# Tuning a minibinder against tumor necrosis factor receptor superfamily member 25

The target was tumor necrosis factor receptor superfamily member 25.

Target sequence: MDKAPPPSRSLQQGRNLYTVINAVPVRRWKEFVRGLGLQDGEIELVELEHSQFREQQYEMLKRWCQQRGASLAAILDTLEAMQLGGCAQELKEKLQVEHLRGIP

Starting binder: SEEERRRRAKILKENVEKDIESARRLIEKAKKKGKFSEEVVEEFEMEVEQFEEFLKKAEKFGLPELIEKIKKMIEELKERVEELEEKLQ

Nobody measured binding here; all structures and outcomes came from computational prediction.

## Trial 1: Arginine in place of Gln50

With arginine in place of the binder's Gln50, predicted affinity declined steeply from the starting design. Gln50, on helix 2, had rested against target Glu47 and hydrogen-bonded to target Gln56, whereas the variant could not be placed reliably on the target. Arginine looks attractive beside a glutamate, but its longer side chain probably could not reproduce the amide's fit. The starting design remained the template, meaning the best design so far and the basis for the next trial.

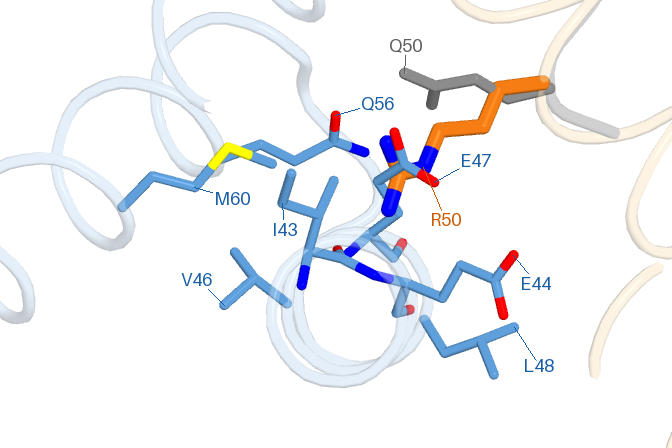
Arginine (orange) in place of Gln50 (gray), overlaid on the earlier pose, with target residues including Glu47 and Gln56 in blue. Each close-up shows one of several predicted models, with close polar atoms joined by dashes; a bond that most other predictions lack is treated as absent in the text.

## Trial 2: Leucine in place of Phe54

In terms of predicted binding, leucine in place of Phe54 made the binder far inferior to the template. This helix 2 ring had lain across target Glu44, Glu47 and Leu48, and with leucine no dependable binding arrangement emerged. Leucine is also hydrophobic, but it presumably covered that stretch of target helix less well than a broad, flat ring. Phe54 stayed.

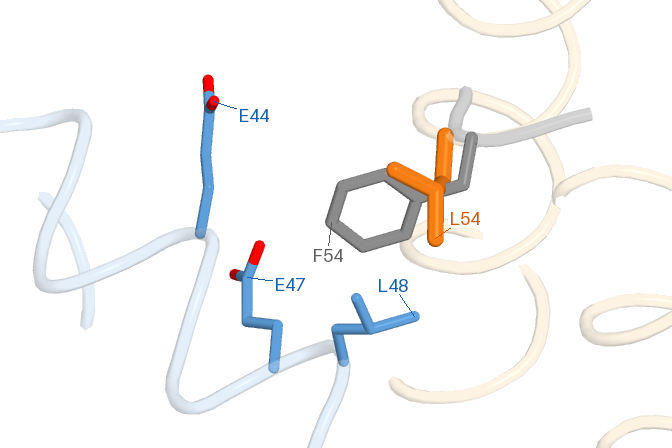
Leucine in place of Phe54, beside target Glu44, Glu47 and Leu48.

## Trial 3: Arginine in place of Phe51

I'd call arginine in place of Phe51 a big winner for predicted binding. Phe51, on helix 2, had made no consistent contact with the target. Arginine settled against target Ser51 and hydrogen-bonded to its backbone, although binder Lys69 lost its bond to the backbone of target Leu48. A long hydrogen-bond donor likely suited this polar loop better than a nonpolar ring. This variant became the template.

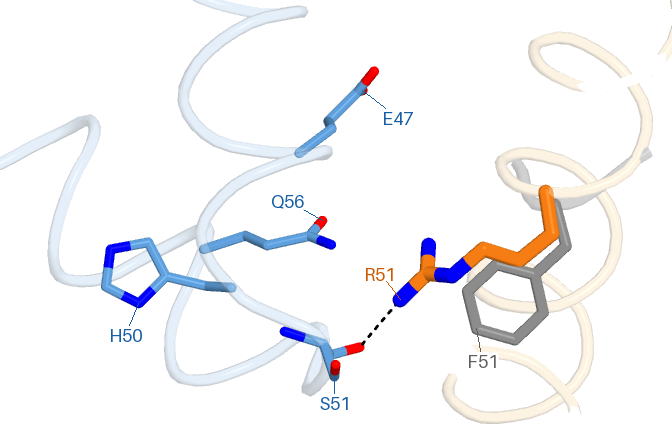
Arginine in place of Phe51, with target Glu47, His50, Ser51 and Gln56.

## Trial 4: Tyrosine in place of Glu47

Judged against the template, the variant with tyrosine in place of the binder's Glu47 had a much looser modelled hold. This helix 2 glutamate had nestled against target Gln52 and Phe53, hydrogen-bonding to the latter's backbone. The variant's position on the target was uncertain. A carboxylate readily accepts a bond from a backbone NH, and a bulky phenol probably could not match that geometry. Glutamate was kept.

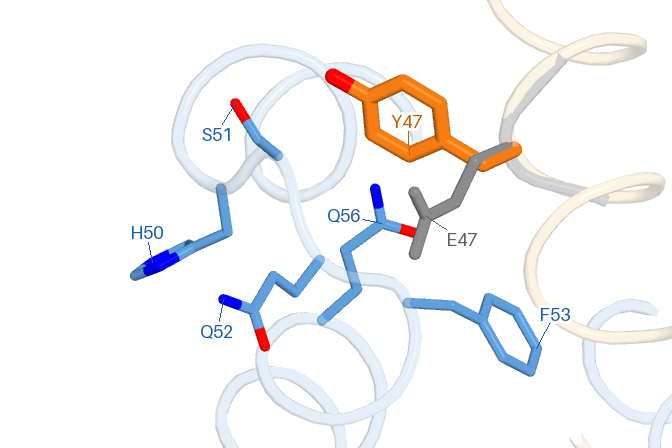
Tyrosine in place of binder Glu47, overlaid on the earlier pose near target Gln52 and Phe53.

## Trial 5: Isoleucine in place of Glu43

Isoleucine in place of Glu43 brought an improvement in predicted affinity over the template. On helix 2, Glu43 had touched target Val26, Phe53 and Arg54, forming a salt bridge with the arginine. Isoleucine kept the Val26 and Phe53 contacts, while binder Glu39 took over the bridge. The likely benefit was a nonpolar side chain facing a nonpolar patch, with the nearby charge still paired. The substitution was carried forward.

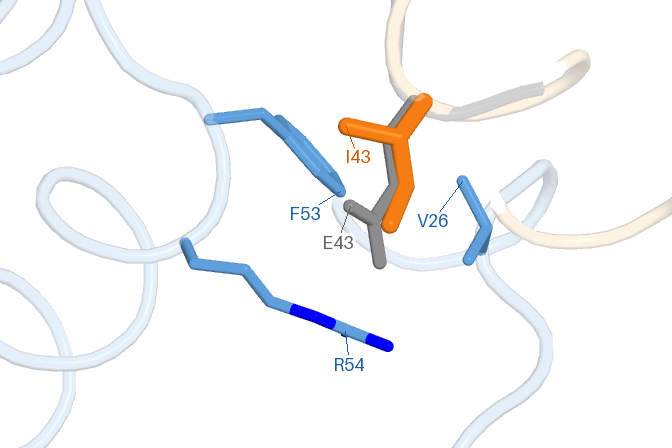
Isoleucine in place of Glu43, with target Val26, Phe53 and Arg54.

## Trial 6: Methionine in place of Glu47

As far as computed binding went, methionine in place of the binder's Glu47 left the design far inferior to the template. Where glutamate had engaged target Gln52 and Phe53, methionine yielded no trustworthy placement. It is flexible and fairly close to glutamate in size, so I suspect the missing carboxylate, and its bond to the target backbone, mattered more than bulk. The template was unchanged.

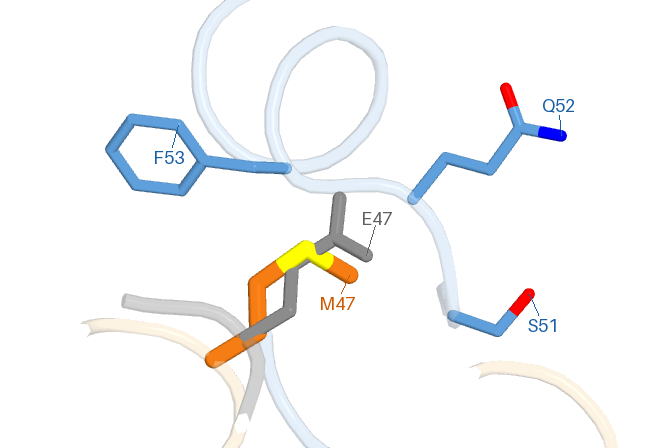
Methionine in place of binder Glu47, near target Ser51, Gln52 and Phe53.

## Trial 7: Phenylalanine in place of Met46

I'd call phenylalanine in place of Met46 a loser for predicted binding. Both side chains reached from helix 2 to target Val26 and Phe53. With the ring present, however, binder Ile43 lost touch with Val26, while binder Glu76 gained a hydrogen bond to target Ser51. The rigid ring may have crowded a patch it shared with Ile43, one helical turn away. The substitution was dropped.

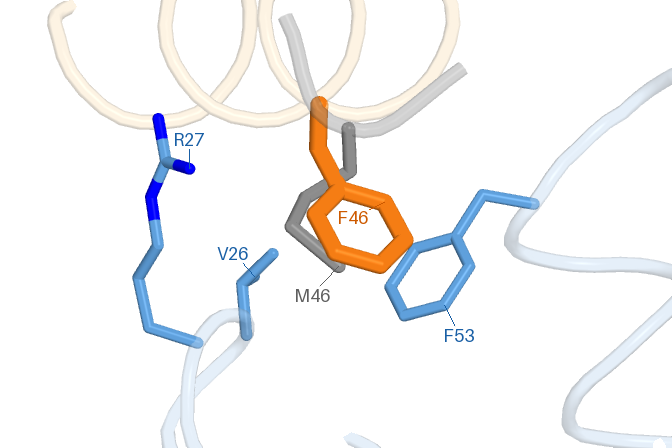
Phenylalanine in place of Met46, with target Val26, Arg27 and Phe53.

## Trial 8: Arginine in place of Glu47

Compared with the template, arginine in place of the binder's Glu47 gave a far looser predicted grip. The variant had no well-defined position, so nothing could be identified as replacing glutamate's contacts with target Gln52 and Phe53. Arginine reverses the charge and donates hydrogen bonds, while the Phe53 backbone apparently needed an acceptor here. Glutamate again stayed.

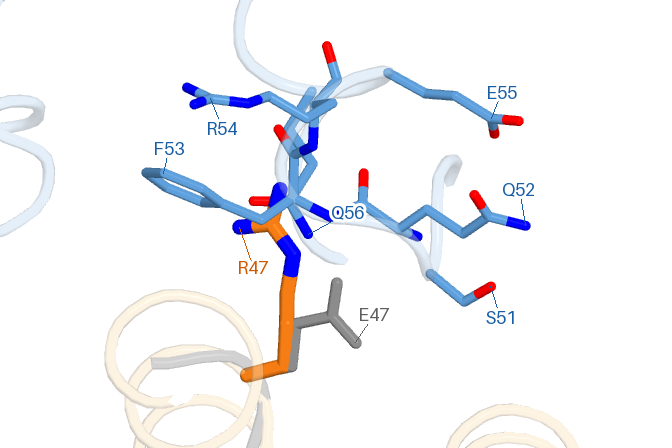
Arginine in place of binder Glu47, overlaid on the earlier pose beside target Ser51 through Gln56.

## Trial 9: Leucine in place of Phe54, alongside Ile43 and Arg51

Leucine in place of Phe54, now in a binder carrying Ile43 and Arg51, produced a decline in predicted affinity from the template. Phenylalanine had covered target Glu47 and Leu48, but leucine reached only Leu48. The penalty was milder than in trial 2, perhaps because the intervening substitutions helped hold the complex together. Leucine was not adopted.

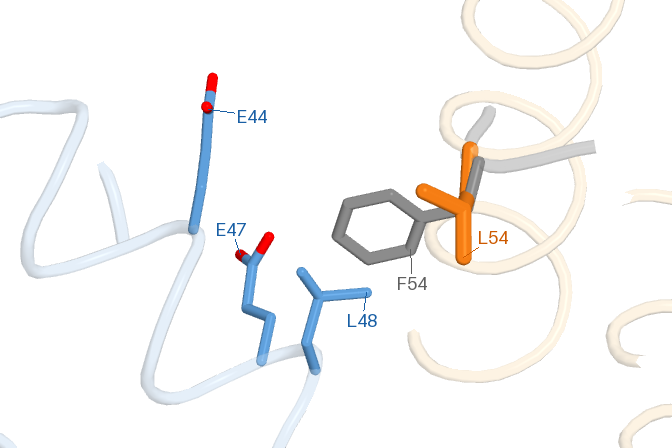
Leucine in place of Phe54, shown with target Glu44, Glu47 and Leu48.

## Trial 10: Aspartate in place of Phe54

For binding the target, aspartate in place of Phe54 was predicted to be inferior to the template. It merely grazed target Leu48 and gave up the ring's contact with target Glu47. Elsewhere, binder Arg51 stopped leaning on target Ser51, and binder Glu39 picked up target Val26. Aspartate was probably too short to cover this surface, and its charge was a poor match for the nearby glutamates. The template kept its ring.

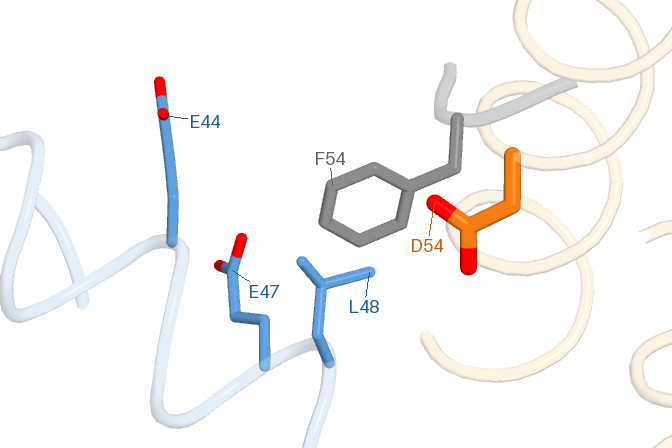
Aspartate in place of Phe54, near target Glu44, Glu47 and Leu48.

## Trial 11: Tyrosine in place of Phe54

I'd call tyrosine in place of Phe54 neutral for predicted binding. Tyrosine preserved the contacts with target Glu47 and Leu48 and extended to target Glu44. Both it and binder Gln50 also gained hydrogen bonds to target Glu47. Those bonds may only have repaid the cost of taking polar groups out of water, leaving the ring to do the useful work. Phe54 was retained.

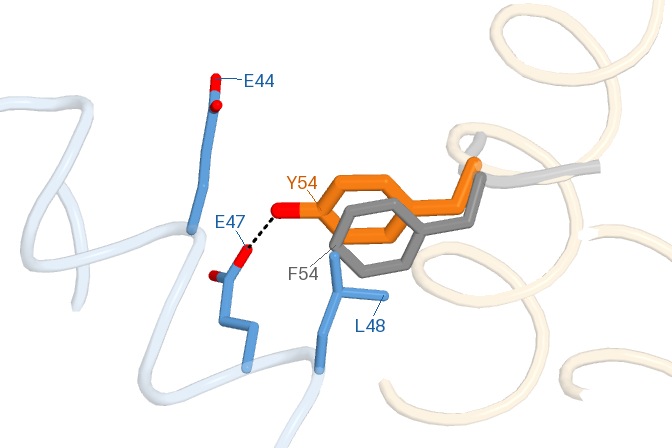
Tyrosine in place of Phe54, beside target Glu44, Glu47 and Leu48.

## Trial 12: Glutamate in place of Met73

Judged against the template, glutamate in place of Met73 gave a firmer modelled hold. Old and new side chains both touched target Ser51 from helix 3, so the contact changes lay elsewhere. Binder Lys69 regained its hydrogen bond to the backbone of target Leu48, binder Arg51 switched its backbone bond from target Ser51 to target Glu47, and binder Glu39 met target Val26. The new negative charge may have helped orient Lys69 and Arg51. Glu73 joined the template.

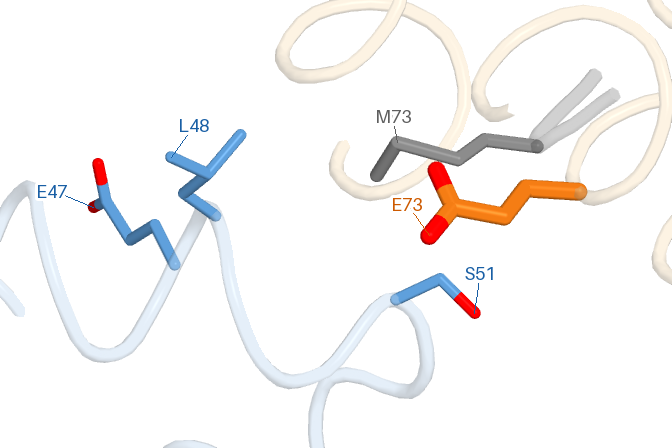
Glutamate in place of Met73, with target Glu47, Leu48 and Ser51.

## Trial 13: Asparagine in place of Glu73

Asparagine in place of Glu73 showed no real departure from the template in predicted affinity. It still sat against target Ser51, though binder Lys69 lost its bond to the backbone of target Leu48. Neither that bond nor the negative charge therefore seemed essential to the previous gain, and a polar side chain may simply have suited this spot better than methionine. Glu73 remained.

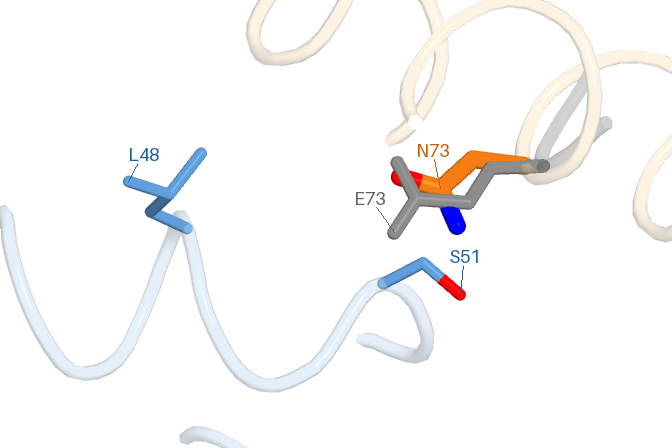
Asparagine in place of Glu73, near target Leu48 and Ser51.

## Trial 14: Lysine in place of Phe54

In terms of expected binding, lysine in place of Phe54 made the binder far inferior to the template. Here the ring had spanned target Glu44, Glu47 and Leu48, while lysine touched only Leu48. Binder Gln50 came away from target Glu47, binder Lys57 lost its salt bridge to target Glu44, and binder Arg51 moved its backbone bond from target Glu47 back to Ser51. A complementary charge apparently could not replace the ring's support for its neighbours. Lysine was discarded.

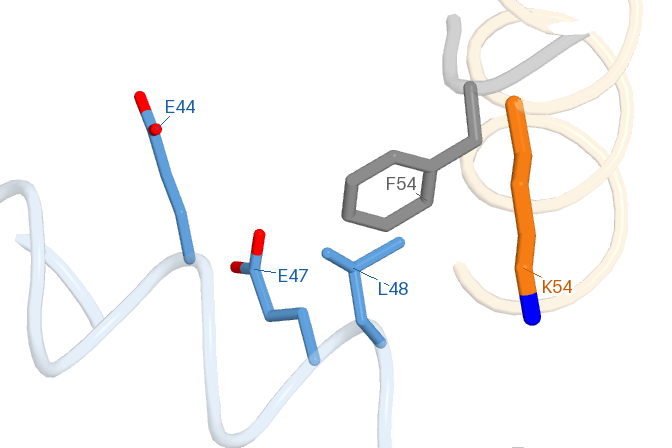
Lysine in place of Phe54, with target Glu44, Glu47 and Leu48.

## Trial 15: Valine in place of Met46

I'd call valine in place of Met46 a winner for computed binding. Methionine had contacted target Val26, Arg27 and Phe53, and valine kept Arg27 and Phe53. Binder Glu42 replaced Glu39 against target Val26, and binder Glu49 gained a salt bridge to target Arg27. Together with the phenylalanine result, this suggested that a compact side chain let helix 2 seat more comfortably. Val46 was carried forward.

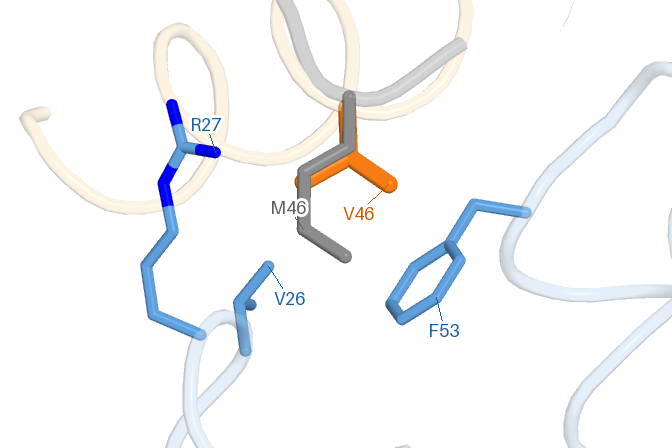
Valine in place of Met46, beside target Val26, Arg27 and Phe53.

## Trial 16: Lysine in place of Glu39

With lysine in place of Glu39, the predicted hold was neither firmer nor looser than the template's. This helix 2 glutamate had formed a salt bridge with target Arg54, whereas lysine only brushed target Asn22 and Val26. The bridge apparently contributed little, which suggests that the gain in trial 5 owed more to isoleucine's nonpolar fit. Glu39 stayed.

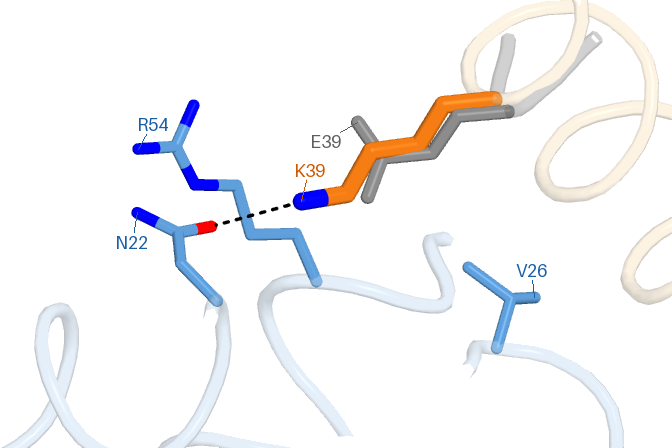
Lysine in place of Glu39, with target Asn22, Val26 and Arg54.

## Trial 17: Valine in place of Ile43

For predicted binding, valine in place of Ile43 left the binder on par with the template. Isoleucine had by now been touching target Val26, Phe53 and Arg54, and the shorter valine gave up only Arg54. Either branched side chain seemed sufficient to cover the hydrophobic patch. The template kept Ile43.

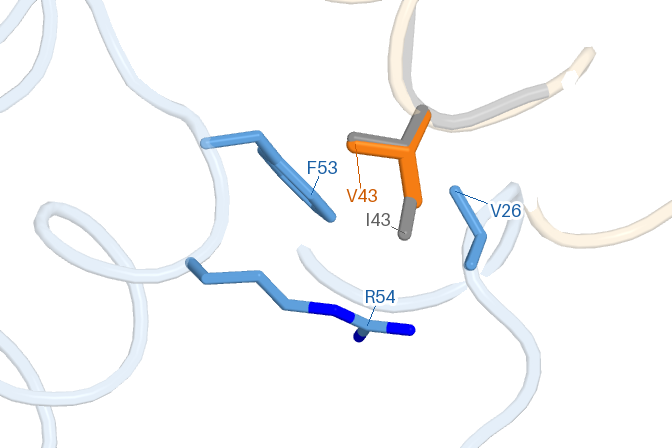
Valine in place of Ile43, near target Val26, Phe53 and Arg54.

## The resulting design

The best design came from trial 15 and was predicted to bind far better than the starting one. It carried isoleucine in place of Glu43, valine in place of Met46, arginine in place of Phe51 and glutamate in place of Met73.

Final binder: SEEERRRRAKILKENVEKDIESARRLIEKAKKKGKFSEEVVEIFEVEVEQREEFLKKAEKFGLPELIEKIKKEIEELKERVEELEEKLQ

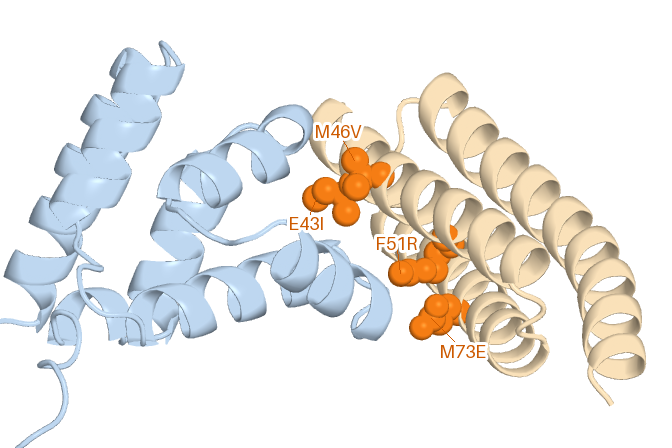
The whole final complex, with the target pale blue, the binder pale orange and the substituted side chains as orange spheres.

## What this target wants from a binder

Helix 2 carried most of the modelled interface. The predictions favored keeping binder Glu47 at the backbone of target Phe53, Gln50 beside target Gln56, and phenylalanine or tyrosine at binder position 54 over target Glu47 and Leu48. Around target Val26 and Phe53 they favored modest, branched hydrophobic side chains: isoleucine or valine at binder position 43 and valine at 46. Near target Ser51 they preferred polar ones, with arginine at binder position 51 and glutamate or asparagine at 73.

In the final model, binder Glu45 and Glu49 also paired with target Arg27, and binder Lys57 with target Glu44, although no trial substituted those positions.

The binder changes to avoid, going by the predictions, were replacing Glu47, putting arginine at 50, adding a bulky ring at 46, and trading the ring at 54 for an aliphatic or charged side chain.